Design review of a minibinder against a protein tyrosine phosphatase

The starting design was a 65-residue minibinder that rested two helices against a protein tyrosine phosphatase. All structures and binding effects described here were computed, and none was measured.

Target sequence: MALTIAELDCAGGRLALSPLPGRGGAFEADLRVLILWSPDLVISMTTGDEMAAKGAAPLGTEMEGRGTVWRHLPIPDFGTPDGDTAARFPAVAAEALATLRAGGRVLIHCMGGCGRSGMAALRLMVEAGEDPTAALTRLRAVRPCAVETEAQFAWAAQAASPPGGEVGPVAQIP

Starting design: LEFLARRVRALTNIVIMLIRLYRNGDLDDEEFEYHYTKTVAMLADAERRYIEEYARIRNGGHHHR

The predicted pose of the binder on its target:
Amino acid sequence: MALTIAELDCAGGRLALSPLPGRGGAFEADLRVLILWSPDLVISMTTGDEMAAKGAAPLGTEMEGRGTVWRHLPIPDFGTPDGDTAARFPAVAAEALATLRAGGRVLIHCMGGCGRSGMAALRLMVEAGEDPTAALTRLRAVRPCAVETEAQFAWAAQAASPPGGEVGPVAQIP
Amino acid sequence: LEFLARRVRALTNIVIMLIRLYRNGDLDDEEFEYHYTKTVAMLADAERRYIEEYARIRNGGHHHR
């Protein structure tokens, strides 16, 4: 079973979701698919135990050895960020948005590529200035299972704020 | 600028990997053609953007040298 990557335009770059490379037992084949998608930044939202169980423990090293930035923000399955992940998320999100705004490519994965990664992708889209409901519709058009719980939606949607100007700064509007 | 330089290096390494995979028989002709064509196009775009951004910074920062 080949790794499936769902992708869409976001903030001038490409934002994508996938399952954990190796989930189906073929880490090396899945890694090739990921490498050929050419991410500039990969965010892993699986726990270390989840990654080890699927032979994906080398994922971060493989990404960094090829010049791709790797960030690990583990969240329990069906959860939302808390603890250390919640503390680190703002900096990683800023890095992801800066990457997207430069025309770069950002991939977020969890185990299934649905809940945890969908929540994070939605959060980035909202932080980029998209309306949460419209963003969810767009995300689900490419990944129907994206965002598995109301808590995950609520967490992503709370980033909604006045037009922030990342795409069209308020200062540039007459 | 650093982002585009890193991107150029990464895409160059992917081109090299594709050639090796093809020579080793790990990619068939159609897989190679698809990925090679796509990756070379992305690399050309990144190189063009790097040159344009370098020129923009140089022109915009002229008086600070």

Helix 1 of the binder made most of the contacts. Its F3 and R7 met the target around the loop residue D40, while I14, M17, L18 and L21 lay along the target helix bearing R32, I35 and L36. From helix 2, H35 touched target L36 and M42 touched target R105, while K38 and R49 hydrogen-bonded to the target backbone at L36 and A102, respectively. Each design below made one swap in the parent sequence, meaning the best design up to that point, and was compared with it.

Design 1. L11->T put a smaller, polar residue in place of a helix 1 leucine that only grazed target S38. The swap was predicted to be neutral and was not kept. T11 had no consistent contact with the target, although binder R7 gained a hydrogen bond to the backbone of target G103. The leucine had probably contributed little.

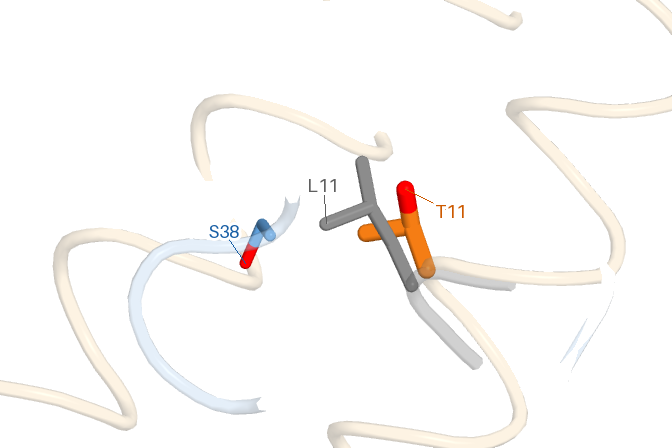
L11->T beside target S38, with the old side chain in gray, the new one in orange and the target in blue. Here and below, any dashes link polar atoms that lie close in one sampled model; the text goes by what most predictions agree on, which may be fewer bonds.

Design 2. R7->K exchanged one positive residue for another on helix 1, where the arginine formed a salt bridge with target D40. Predicted binding was essentially unchanged, and the parent sequence kept R7. Lysine made the same salt bridge, suggesting that the charge mattered more than the group carrying it.

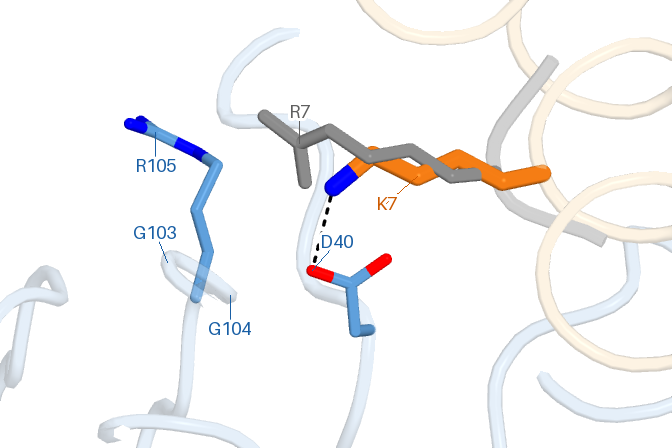
R7->K with target D40, G103, G104 and R105.

Design 3. K38->R altered the helix 2 lysine that hydrogen-bonded to the backbone of target L36. This made no appreciable difference to predicted binding, so K38 stayed. Arginine preserved the bond, with its positive charge close to that of target R105. Either side chain can donate to a backbone carbonyl, which may explain the tie.

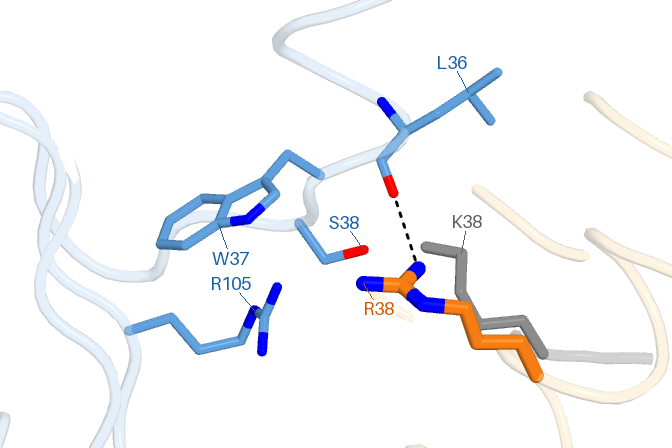
K38->R near target L36, W37, S38 and R105.

Design 4. R6->A cut back a helix 1 arginine in light contact with target G67 and V69. Predicted binding was weaker, and the swap was dropped. The variant could not be placed reliably on the target. The arginine's reach or charge may have helped, but its faint contacts did not account for the loss.

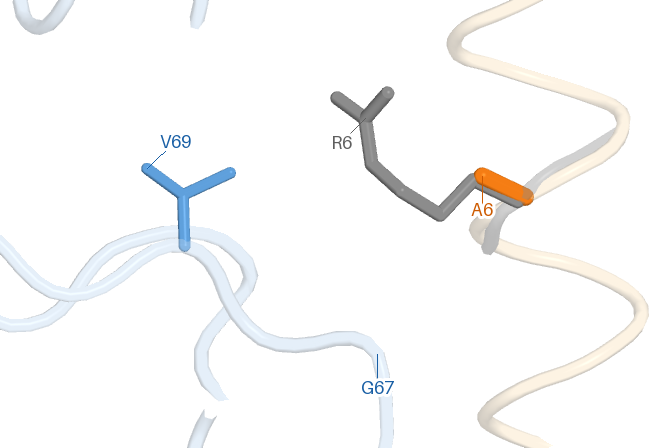
R6->A alongside target G67 and V69.

Design 5. R7->S put a short, uncharged side chain at the position that paired with target D40. The swap was predicted to be strongly deleterious, and R7 was retained. No dependable bound arrangement emerged. Since lysine had been tolerated, the likely cause was the loss of a positive charge able to reach the aspartate.

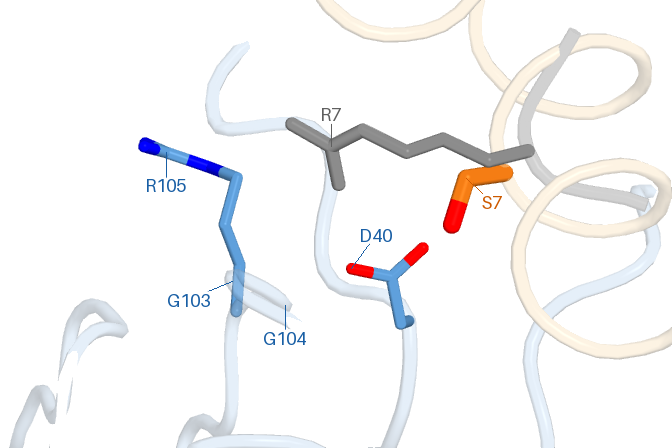
R7->S laid onto the parent sequence's pose, with target D40, G103, G104 and R105.

Design 6. D26->W introduced a bulky aromatic residue into a binder loop, where the aspartate had brushed target R32. The design had weaker predicted binding and was set aside. Its position on the target was uncertain. Losing a negative charge near the arginine could have hurt, as could crowding the loop, and this swap could not separate the two.

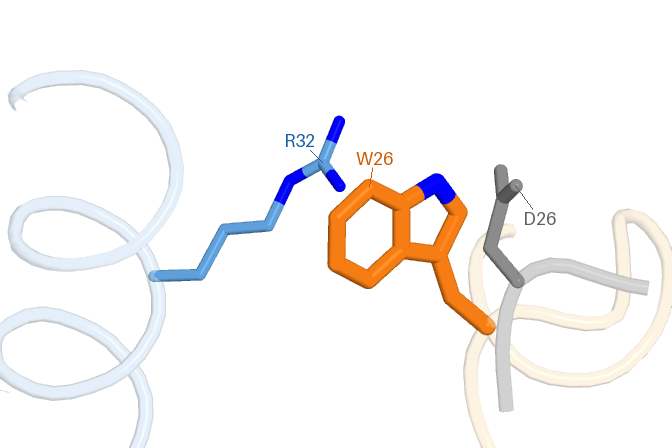
D26->W next to target R32.

Design 7. L27->F changed the next loop residue, a leucine with no persistent target contact. Predicted binding stayed about level, leaving the parent sequence as it was. The phenylalanine just reached target L36, probably burying too little surface to matter.

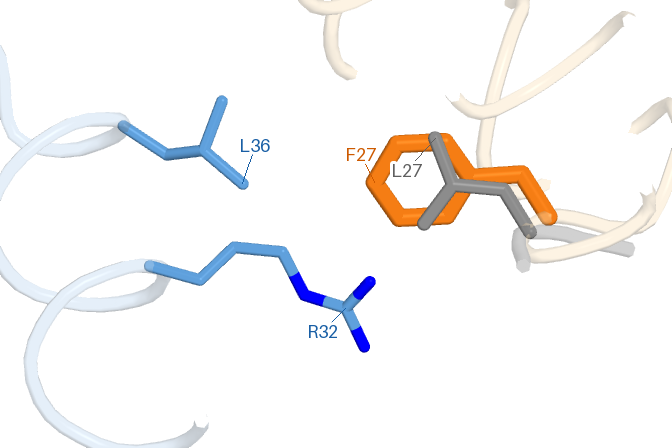
L27->F with target R32 and L36.

Design 8. M42->W enlarged a helix 2 residue that lay against R105 on a target strand. The predicted effect was neutral, and the swap was not carried forward. Tryptophan contacted both S38 and R105 of the target, and binder R6 settled against target V69. There appeared to be room for the ring, but the added contacts brought no evident benefit.

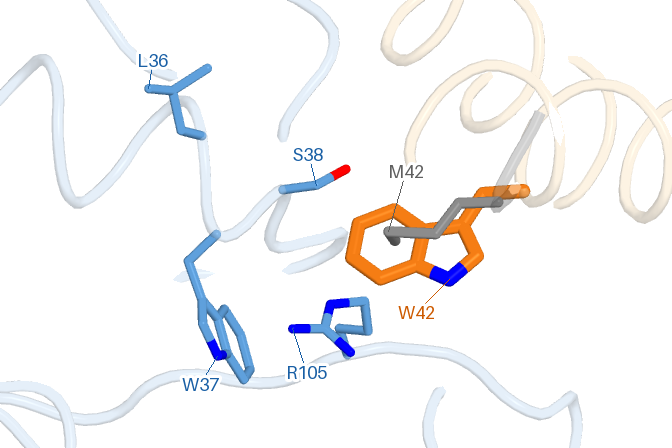
M42->W among target L36, W37, S38 and R105.

Design 9. I14->V removed one carbon from a helix 1 side chain that sat against target I35 and S38. Predicted binding was stronger, and this design became the parent sequence. Valine made only light contact with target I35, L36 and S38, so the contacts alone did not explain the gain. A smaller residue may have let the helix seat more comfortably.

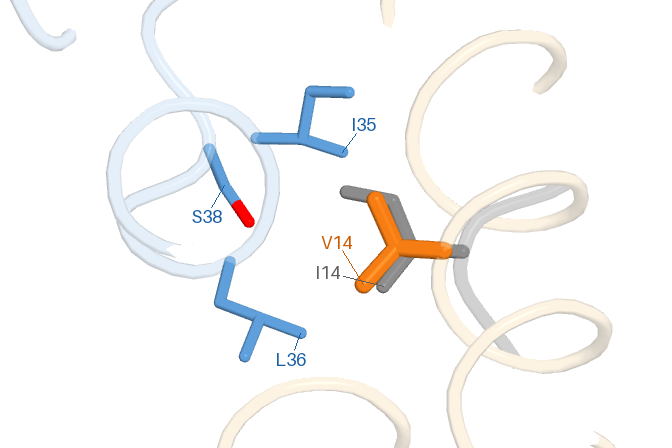
I14->V facing target I35, L36 and S38.

Design 10. A10->M lengthened a helix 1 alanine that rested on target G67. The swap was predicted to be highly beneficial, and it joined V14 in the parent sequence. Methionine kept the contact with target G67 and extended to S38 and D40. Its flexible, nonpolar chain probably filled space between these two target loops that alanine had left open. The gain came even though binder K38 lost its hydrogen bond to the backbone of target L36 in this model.

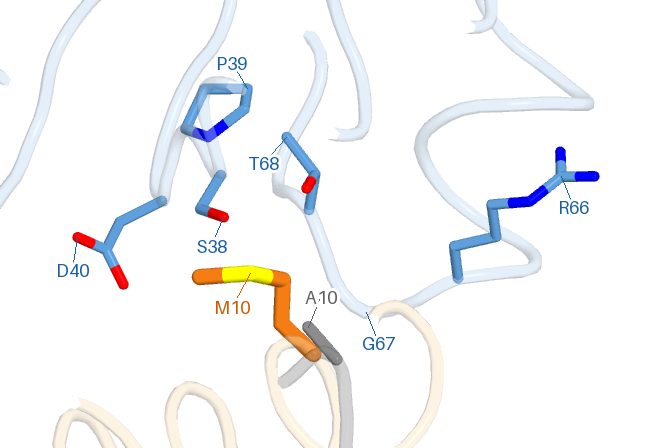
A10->M with target S38, P39, D40, R66, G67 and T68.

Design 11. R7->A truncated the arginine that now lay against target D40 as well as forming a salt bridge with it. Predicted binding was far weaker, so the parent sequence stood. The modelling gave no trustworthy placement for the variant. As with serine, loss of the charge pair was the likely reason, and V14 and M10 apparently could not make up for it.

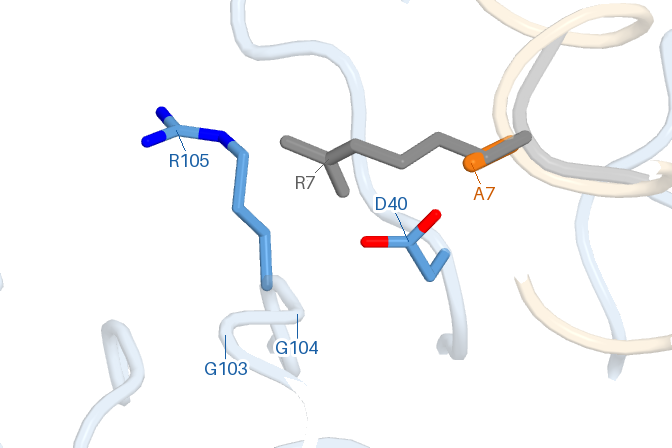
R7->A laid onto the parent sequence's pose, with target D40, G103, G104 and R105.

Design 12. M17->Y placed an aromatic ring on helix 1 where methionine had contacted target I35 and L36. Stronger predicted binding followed, and Y17 was carried forward with M10 and V14. Tyrosine held both contacts and added target R32. Its broad ring probably covered more of the target helix, where two aliphatic residues and the arginine's carbon chain offered a nonpolar surface.

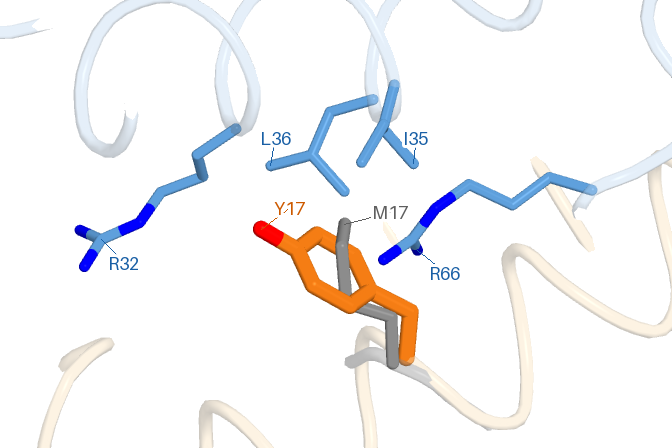
M17->Y beside target R32, I35, L36 and R66.

Design 13. L18->I shifted the branch point of a helix 1 side chain that leaned on target L36. The swap was predicted to be neutral, and L18 remained. Isoleucine met the same target residue, suggesting that this hydrophobic contact accepted either shape.

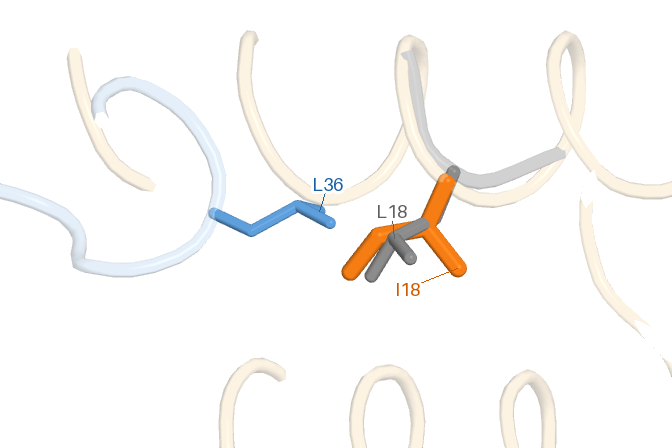
L18->I next to target L36.

Design 14. R7->K was made again, now alongside M10, V14 and Y17, at the arginine that touched target D40 and paired with its charge. Predicted binding was comparable to that of the parent sequence, which kept R7. Lysine preserved both the close contact and the salt bridge. Set against serine and alanine, this supported a need for a long, positive side chain.

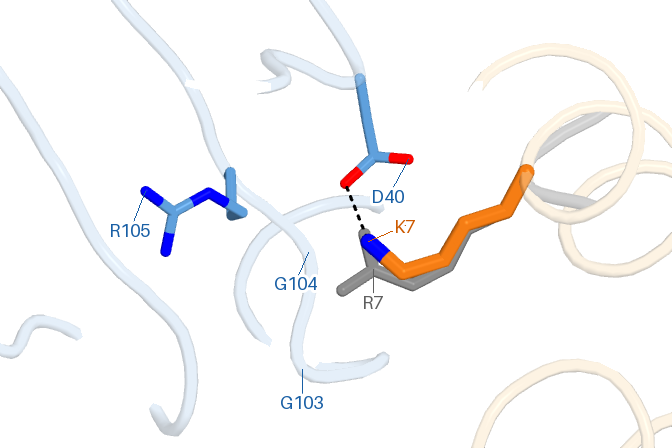
R7->K shown with target D40, G103, G104 and R105.

Design 15. R9->D reversed the charge of a helix 1 residue that skimmed target R66. There was no clear shift in predicted binding, and the swap was not adopted. Aspartate made only a glancing contact with target G67. A negative charge near an arginine might have been expected to help, but no salt bridge appeared, and the position was probably too peripheral.

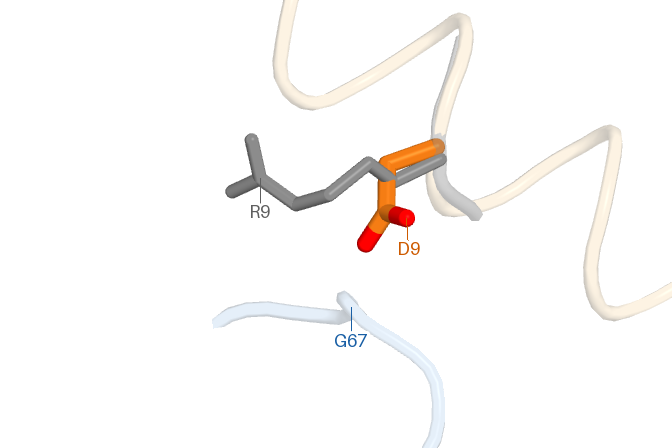
R9->D near target G67.

Design 16. Y17->F removed the hydroxyl from the ring that covered target R32, I35 and L36. The change was neutral for predicted binding, and the parent sequence kept tyrosine. Phenylalanine contacted the same residues, which suggested that the ring itself had provided the advantage over methionine.

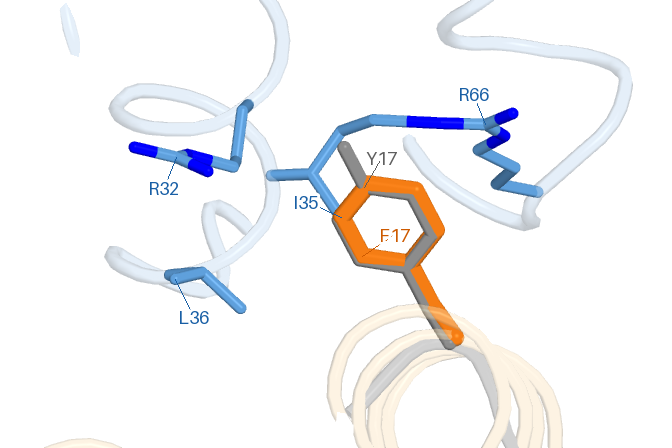
Y17->F with target R32, I35, L36 and R66.

Design 17. F3->K put a charged, flexible residue near the start of helix 1, where phenylalanine had nestled against target D40, A102 and G104. The swap was predicted to be deleterious and was discarded. Lysine lost those contacts and only brushed target A98, forming no salt bridge with target D40. This patch of small residues seemed to suit a flat, nonpolar ring better than another positive charge.

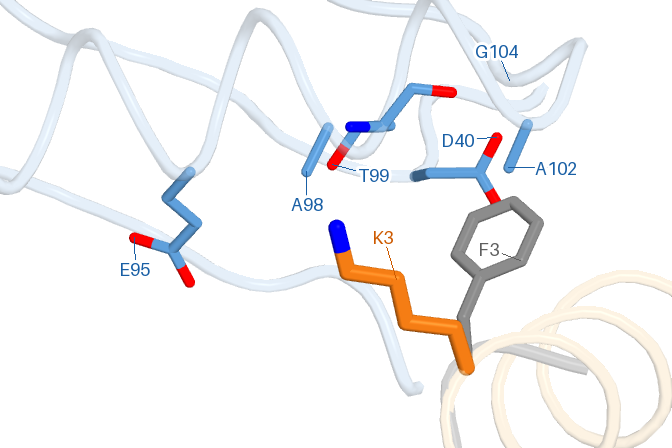
F3->K with target D40, A98, A102, G104 and nearby residues.

The best design overall was design 12, which combined A10->M, I14->V and M17->Y. Its predicted binding was much stronger than that of the starting design, and its interface was modelled with confidence.

Final design: LEFLARRVRMLTNVVIYLIRLYRNGDLDDEEFEYHYTKTVAMLADAERRYIEEYARIRNGGHHHR

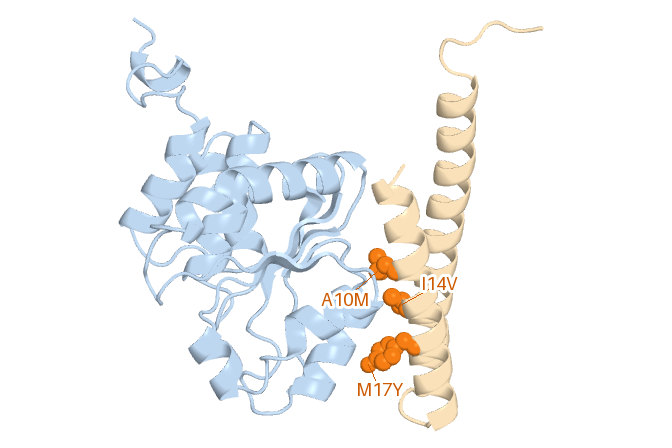
The whole final complex, with the target in pale blue, the binder in pale orange and the side chains that differ from the start as orange spheres.

Taken together, the predictions favored a binder helix that engaged the target's D40 loop and ran on along the nonpolar face formed by target I35 and L36. Binder position 7 needed a long, positive side chain for the salt bridge to target D40, with arginine and lysine serving about equally. Position 3 did better with phenylalanine than with lysine. The largest predicted gain came from methionine at position 10, spanning the target's D40 and G67 loops. Position 14 favored valine over the larger isoleucine, position 17 favored an aromatic ring with or without a hydroxyl, and position 18 accepted leucine or isoleucine.

Other contacts surrounded these in the final model. Binder R6 lay against target V69, L21 against target R32 and L36, and H35 against target L36. Binder N13, K38 and R49 hydrogen-bonded to the target backbone at R66, L36 and A102, respectively, the K38 bond having returned. Binder N13, L21, H35 and R49 were never varied, so their preferences remained unknown.

The predictions argued most strongly against a short, uncharged residue at binder position 7, and also against lysine at 3, alanine at 6 and tryptophan at 26. The swaps tried at positions 9, 11, 27, 38 and 42 made little difference. Added bulk improved predicted binding only at positions 10 and 17, on the face of helix 1 that already lay against the target.